Side-chain swaps in an antibody Fv against a GntR family regulator

The starting design is an antibody Fv modelled against the N-terminal region of a DNA-binding GntR family transcriptional regulator from Actinomycetes. All structures and binding effects here are computed, not measured.

Target: MAQRSTAWGAYRQIADALRGRIAAGEFSPEQPFPAESALSAEYGVARNTVRRALSLLTEEGILTFASGRRRLAGGGEHGMPEHRRIARDLSAQITGGTLRPGQALPSESTLTTEYSVARGTVRHALASLEGAGLVEARRGKGWFVRNSRSDGDPPLA

Starting design: VH: EVQLVESGGGLVQPGGSLRLSCAASGFTSRRSFTHWVRQAPGKGLEWVASIFWALGSTSYADSVKGRFTISADTSKNTAYLQMNSLRAEDTAVYYCARPAEDDDDDNIYFDYWGQGTLVTVSS VL: DIQMTQSPSSLSASVGDRVTITCRASQSIDSYLAWYQQKPGKAPKLLIYSASSLQSGVPSRFSGSRSGTDFTLTISSLQPEDFATYYCQQYYSPSSTFGQGTKVEIK

This is the structural model for those sequences.
């Protein structure tokens, strides 16, 4: 691979600078992260250098994509009720395949311990997931990920 | 057309100070790297210092740490090498070098070189 | 610091000869190696970057290769304008280092 850069090159230095600015709270978690073109203009560097820096931060889990835009990872968690954070985390596991269709979720007791919240908070989160059609309660057996067929779709012949 | 012009070389006594300049022309407003490389008479090339203009971050060869300071003035498109506590072994032709402007700023090998300025440190 | 051991220190050759110059890095530097040509009284000129990539405007008789930590510059058919001193440079670390140089002289 013909490379014109090194491990200590410009994009890593830009990434380090941005990491420091993120840690200092310069960016709102409520807003999209600045665009590549804006950062390119601010630093006076090539747009591709900024893209590589942002990709490094994304690979590290500091940034994420949401709707085709970069955001601070965990953006929107500040001030979020605990039950919504738990529901979002479990929803991501279901859509990402970590929790498979038909699989049992961790018990309410396990979730209470894992998230360090009251049982009512866990129940609220599970109710939200049930209302979204992602999980179902089975009497005497706990909570389960719904099968891939969407609830409410008519059966095909 | 890209040009780099060094200036500020001369004769100086041991322990003295000198400031070199590297004026750039023909480059865009890209804030990339500038490097200083020196060559003692009859000897090979030795990297001395680098600055990344965008952040002002610097690096130095061990032989010059604590004595030399690299800086840049974007308004004058000029880099500087402040040399303090000069020694006989600092006698050399000093070149400034910059990377070519391409899709990235990570060119840390030396595409463009000035013609050099001679620094002689002698009693 | 990463040391670059360049050999030979000098060689004599005739126009048309195949010339090979070697640099060995004291540790892995991946392919972050450049080659330069310098003529007396002139600034160095970049020939090869990334171990084997030819810089724009450099004749195709110049080539570079890598085997582990050993790097080679080859001039396939030496021309009169190729009599010069050649340097390798590692740029793997911020503390860049050059080989000691190889002077190519007319036989």
């Amino acid at each position: 691979m013909a490379q014109r850069s090194t491990a200590w090159g410009a994009y890593r230095q830009i990434a380090d600078a941005l990491r420091g600015r993120i840690a200092a709270g310069e960016f709102s978690p409520e807003q999209p992260f600045p665009a590549e073109s804006a950062l390119s203009a601010e630093y006076g560097v090539a747009r591709n250098t900024v893209r590589r820096a942002l990709s490094l931060l994304t690979e590290e889990g500091i940034l994420t994509f949401a709707s085709g835009r970069r955001r601070l990872a965990g953006g929107g968690e500040h001030g979020m009720p605990e039950h919504r954070r738990i529901a979002r985390d479990l929803s991501a596991q279901i859509t990402g395949g970590t929790l498979r269709p038909g699989q049992a979720l961790p018990s309410e007791s396990t979730l209470t311990t894992e998230y360090s919240v009251a049982r009512g908070t866990v129940r609220h989160a599970l109710a939200s997931l049930e209302g979204a059609g992602l999980v179902e309660a089975r009497r005497g057996k706990g909570w389960f990920v719904r099968n891939s067929r969407s609830d409410g779709d008519p059966p095909l012949a | 057309e890209v040009q780099l012009v060094e200036s500020g070389g001369g004769l100086v006594q041991p322990g003295g100070s000198l400031r070199l300049s590297c004026a750039a022309s023909g480059f865009t407003s890209r804030r990339s790297f500038t490097h200083w490389v020196r060559q003692a008479p009859g000897k090979g090339l030795e990297w001395v210092a680098s600055i990344f203009w965008a952040l002002g971050s610097t690096s130095y060869a061990d032989s010059v740490k604590g004595r030399f300071t690299i800086s840049a003035d974007t308004s004058k498109n000029t880099a500087y090498l402040q040399m303090n506590s000069l020694r006989a072994e600092d006698t050399a032709v000093y070149y400034c070098a910059r990377p070519a402007e391409d899709d990235d700023d990570d060119n840390i090998y030396f595409d463009y070189w000035g013609q050099g300025t001679l620094v002689t440190v002698s009693s | 610091d990463i040391q670059m051991t360049q050999s030979p220190s000098s060689l004599s050759a005739s126009v048309g000869d195949r010339v090979t110059i070697t640099c060995r890095a004291s540790q892995s530097i991946d392919s972050y190696l450049a080659w330069y040509q310098q003529k007396p009284g002139k600034a160095p000129k970049l020939l090869i970057y990334s171990a084997s990539s030819l810089q724009s405007g450099v004749p195709s008789r110049f080539s570079g290769s890598r085997s582990g930590t050993d790097f080679t510059l080859t001039i396939s058919s030496l021309q009169p304008e190729d009599f010069a001193t050649y340097y390798c440079q590692q740029y793997y670390s911020p503390s860049s280092t050059f080989g000691q140089g190889t002077k190519v002289e007319i036989k």

Numbering runs sequentially along each chain. In CDR-H3, heavy D102 pairs with target R4, heavy D104 and D106 pair with target R52, and heavy D105 hydrogen bonds to target A46 and T49. Heavy F52 and L55, in CDR-H2, cover a largely nonpolar patch around target I14. The light chain meets the stretch from target Q3 to W8.

The first trial, heavy D104->Q/Y109->L, leaves predicted binding essentially unchanged. Neutral heavy Q104 gives up the salt bridge to target R52, while heavy L109 still leans on target R4 without tyrosine's hydrogen bond. New hydrogen bonds to target Q3 and R4 elsewhere may compensate. The starting sequence remains the working design.

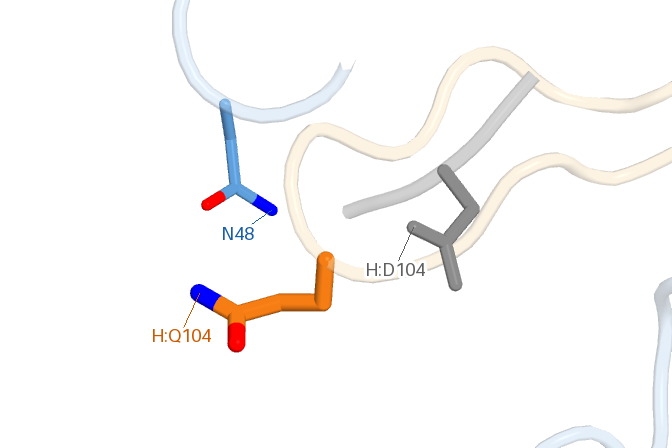
Heavy D104->Q near target N48, with the old side chain gray, the new one orange and the target blue. Throughout, dashed lines are the polar contacts of just the one model drawn; the discussion ignores those that don't recur across predictions.

Light Y92->K/S93->Y, in CDR-L3, gives a predicted gain. Both old residues hydrogen bond to target W8 through their backbones. Now light K92 makes a backbone bond with target A7, and light Y93 rests against that alanine. Closer coverage of A7 may help, though neither swap is tested alone. Both enter the working design.

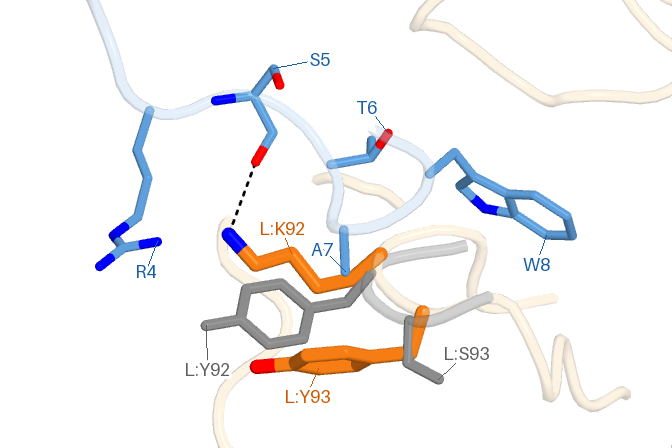
Light Y92->K/S93->Y beside target R4 through W8.

With heavy D102->V/light Y91->S, predicted binding is sharply reduced. Heavy D102 only grazes target A46 at this stage, and valine finds no steady partner. Light S91 keeps its backbone bond to target W8. These small changes explain little, but heavy D104 also loses target R52, so the missing charge or ring may have supported CDR-H3. The pair is dropped.

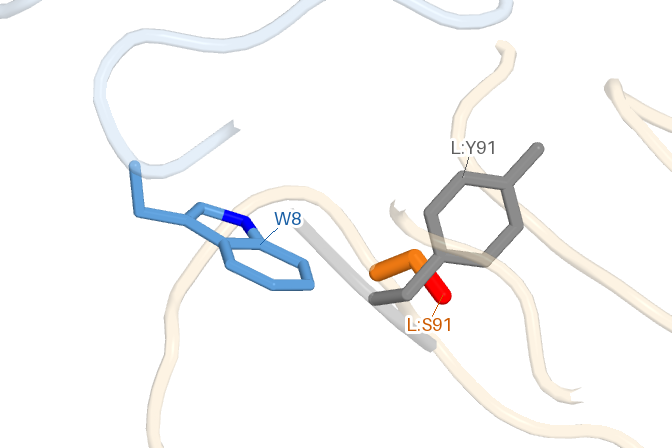
Light Y91->S beside target W8.

Heavy D106->E/light P94->W is computed to be strongly unfavorable, and the complex cannot be placed reliably. Heavy D106 had hydrogen bonded to the backbone of target G9, A10 and Y11, at the start of a helix, where a short carboxylate fits well. Glutamate may overreach, or tryptophan may crowd target A7 and W8, which light P94 had touched. Neither is kept.

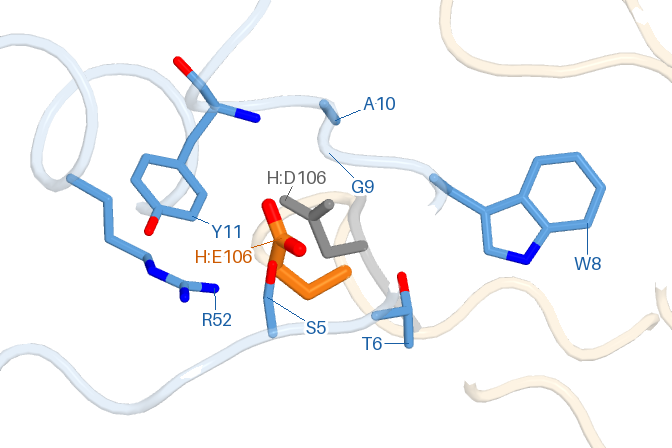
Heavy D106->E overlaid on the earlier pose, near target G9, A10, Y11 and R52.

A predicted loss follows heavy R31->H/light Y32->D. Heavy H31 loses the backbone bond to target G44. Light Y32 had lain across target S5 and T6 and bonded to the R4 backbone, whereas the much smaller aspartate makes no lasting contact. Packing around target W8 thins too, and the working design stays as it is.

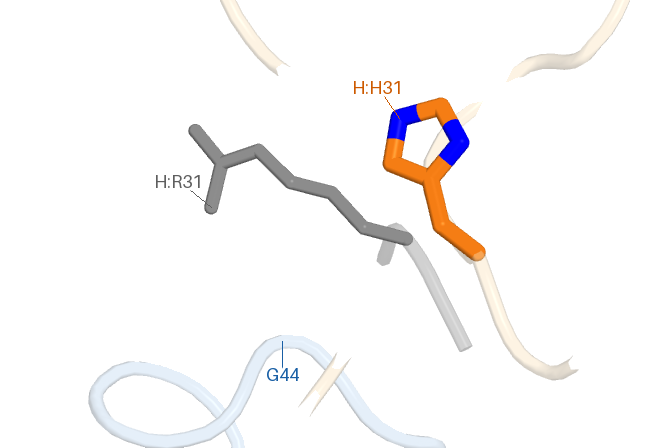
Heavy R31->H next to target G44.

Light Y32->F/P94->S also reduces predicted binding. Light F32 has no stable hold on the target in this model, and light S94 keeps target W8 but loses A7. Removing proline may loosen CDR-L3, although the missing tyrosine hydroxyl could also contribute. This variant is set aside.

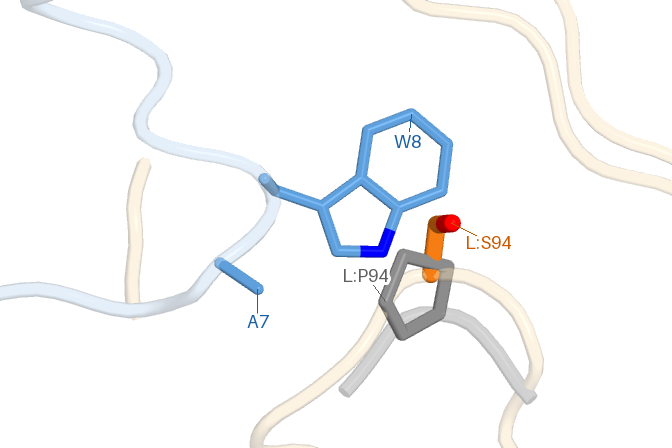
Light P94->S beside target A7 and W8.

Heavy S59->Y/light Y32->F is computed to be favorable. Heavy S59 had hardly reached target W8, but tyrosine lies against it and hydrogen bonds to target Q13. Light F32 now covers target R4, S5 and T6, and light D30 gains a salt bridge to R4. The hydroxyl at light 32 thus looks dispensable in this setting, which casts suspicion on the proline swap in the previous trial. Both swaps carry forward.

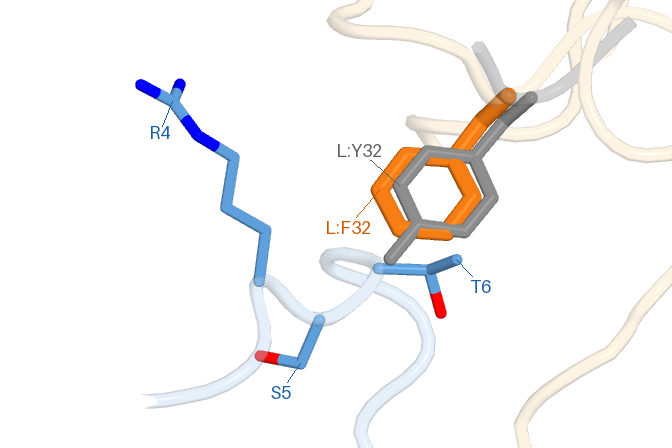
Light Y32->F alongside target R4, S5 and T6.

Light F32->T/Y91->S brings a large predicted loss. Threonine lets go of target R4 through T6, while light S91 again retains its backbone bond to target W8. The pose shifts, separating heavy L55 from target I14 and heavy D104 from target R52. Both variants with light S91 lose that salt bridge, hinting at a supporting role for the tyrosine ring. Both aromatics stay.

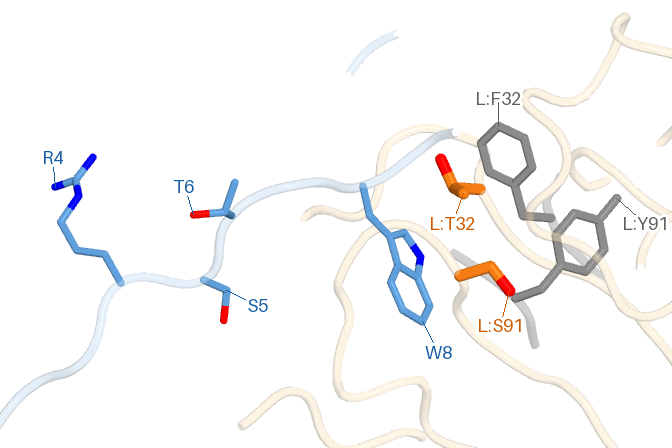
Light F32->T/Y91->S with target R4, S5, T6 and W8.

Predicted binding is improved by heavy F33->L/I108->L together with light Y93->A. Heavy L33 keeps target W8 but releases A10, and heavy L108 reaches target T6 as well as W8. Light A93 gives up target A7, so that contact appears expendable. Heavy F52 now meets target W8 and heavy Y59 hydrogen bonds to it, while heavy W47 and S50 lose touch with it. The trio may let the indole settle better, and all of it joins the working design.

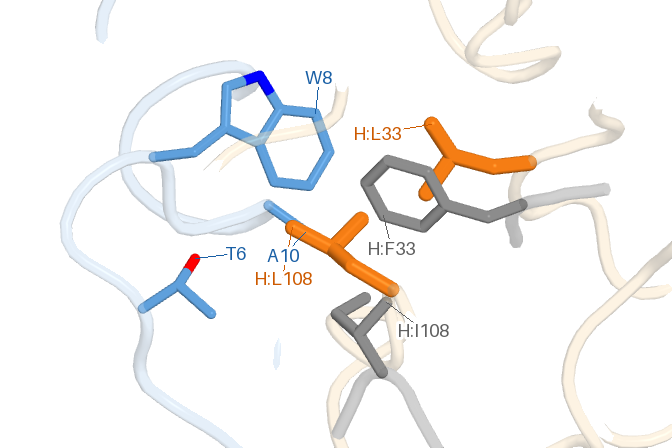
Heavy F33->L/I108->L around target T6, W8 and A10.

For heavy A54->G/D105->S plus light F32->H, the result is a steep predicted loss. Heavy G54 lacks the methyl that met target Y43. Heavy S105 loses aspartate's hydrogen bonds to target T49 and the A46 backbone. Light H32 touches target A7 instead of Q3, S5 and T6. Any of these could be costly, and none is adopted.

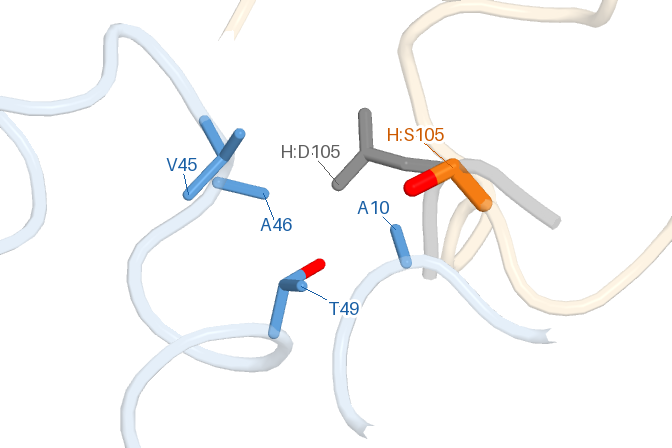
Heavy D105->S near target A10, V45, A46 and T49.

Heavy R30->N/L55->T is computed to be highly unfavorable, with no dependable docking. Heavy R30 had rested on target V45 and A46, and heavy L55 had spanned target Q13, I14, A17 and Y43. Shorter polar side chains probably cover these surfaces poorly. The working design is retained.

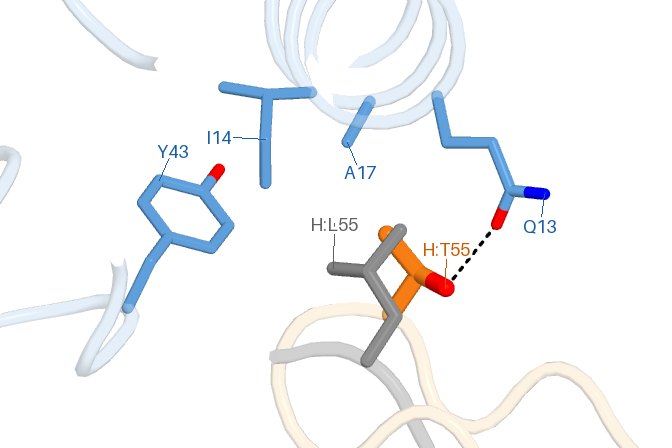
Heavy L55->T facing target Q13, I14, A17 and Y43.

Heavy L55->V/L108->H with light P94->S greatly reduces predicted binding. Heavy V55 is still nonpolar but falls short of target I14, suggesting that reach matters here. Heavy H108 loses target T6, light S94 only brushes target T6 and W8, and heavy Y59 loses its hydrogen bond to W8. The blame cannot be divided, and the swaps are discarded.

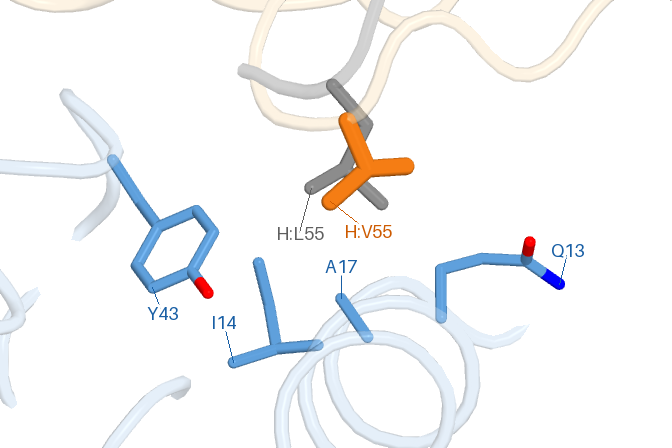
Heavy L55->V facing target Q13, I14, A17 and Y43.

A large predicted loss comes with heavy L33->I/light Y49->F, which leaves the binding pose uncertain. Heavy L33 had sat against target W8, while light Y49, a framework residue, only skimmed target A2. Isoleucine's branch near the backbone may fit poorly, but the contacts do not explain so large an effect. Neither swap stays.

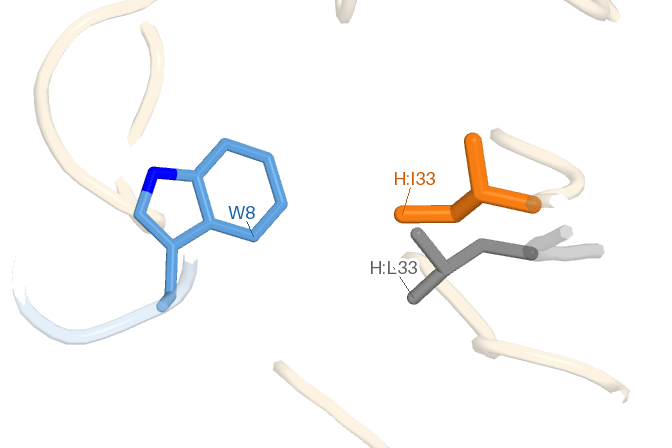
Heavy L33->I beside target W8.

Heavy R31->V/F52->S sharply reduces predicted binding, and no trustworthy pose emerges. Heavy R31 had touched target G44 and bonded to it through the backbone. Heavy F52 had bridged target W8, A10, Q13 and I14, so serine plausibly leaves a cavity, though its effect is not isolated. The pair is dropped.

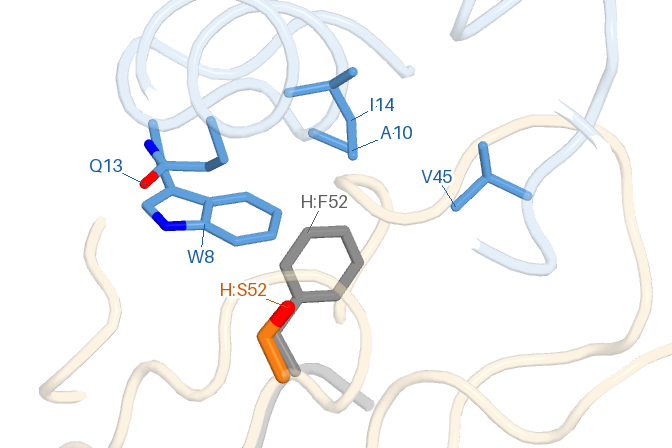
Heavy F52->S overlaid on the earlier pose, near target W8, A10, Q13, I14 and V45.

The best design overall comes from the ninth trial and carries heavy F33->L/S59->Y/I108->L and light Y32->F/Y92->K/S93->A. Its predicted binding is much improved over the start, with moderate confidence in the modelled interface.

Final design: VH: EVQLVESGGGLVQPGGSLRLSCAASGFTSRRSLTHWVRQAPGKGLEWVASIFWALGSTYYADSVKGRFTISADTSKNTAYLQMNSLRAEDTAVYYCARPAEDDDDDNLYFDYWGQGTLVTVSS VL: DIQMTQSPSSLSASVGDRVTITCRASQSIDSFLAWYQQKPGKAPKLLIYSASSLQSGVPSRFSGSRSGTDFTLTISSLQPEDFATYYCQQYKAPSSTFGQGTKVEIK

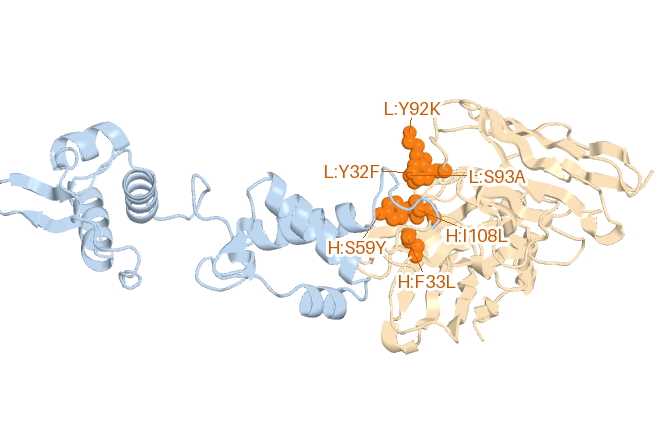
The final complex, with the target pale blue, the binder pale orange and side chains that differ from the start as orange spheres.

Since swaps always come in groups, preferences at single positions remain inferences. The predictions favor surrounding target W8 with leucines at heavy 33 and 108, aromatics at heavy 52 and 59, and proline at light 94. They favor leucine's reach at heavy 55 for the target I14 patch, a phenyl ring at light 32 over target S5 and T6, and tyrosine at light 91. Aspartates at heavy 105 and 106 suit the target's backbone and threonine hydroxyls, and arginines at heavy 30 and 31 lie along target G44 through A46. The heavy D104 salt bridge looks more negotiable. The changes to avoid, by these predictions, are shrinking the large side chains at heavy 52 and 55 or light 32 and 91, replacing light P94, and altering heavy D105 or D106. Even conservative swaps, such as heavy L33->I, deserve caution.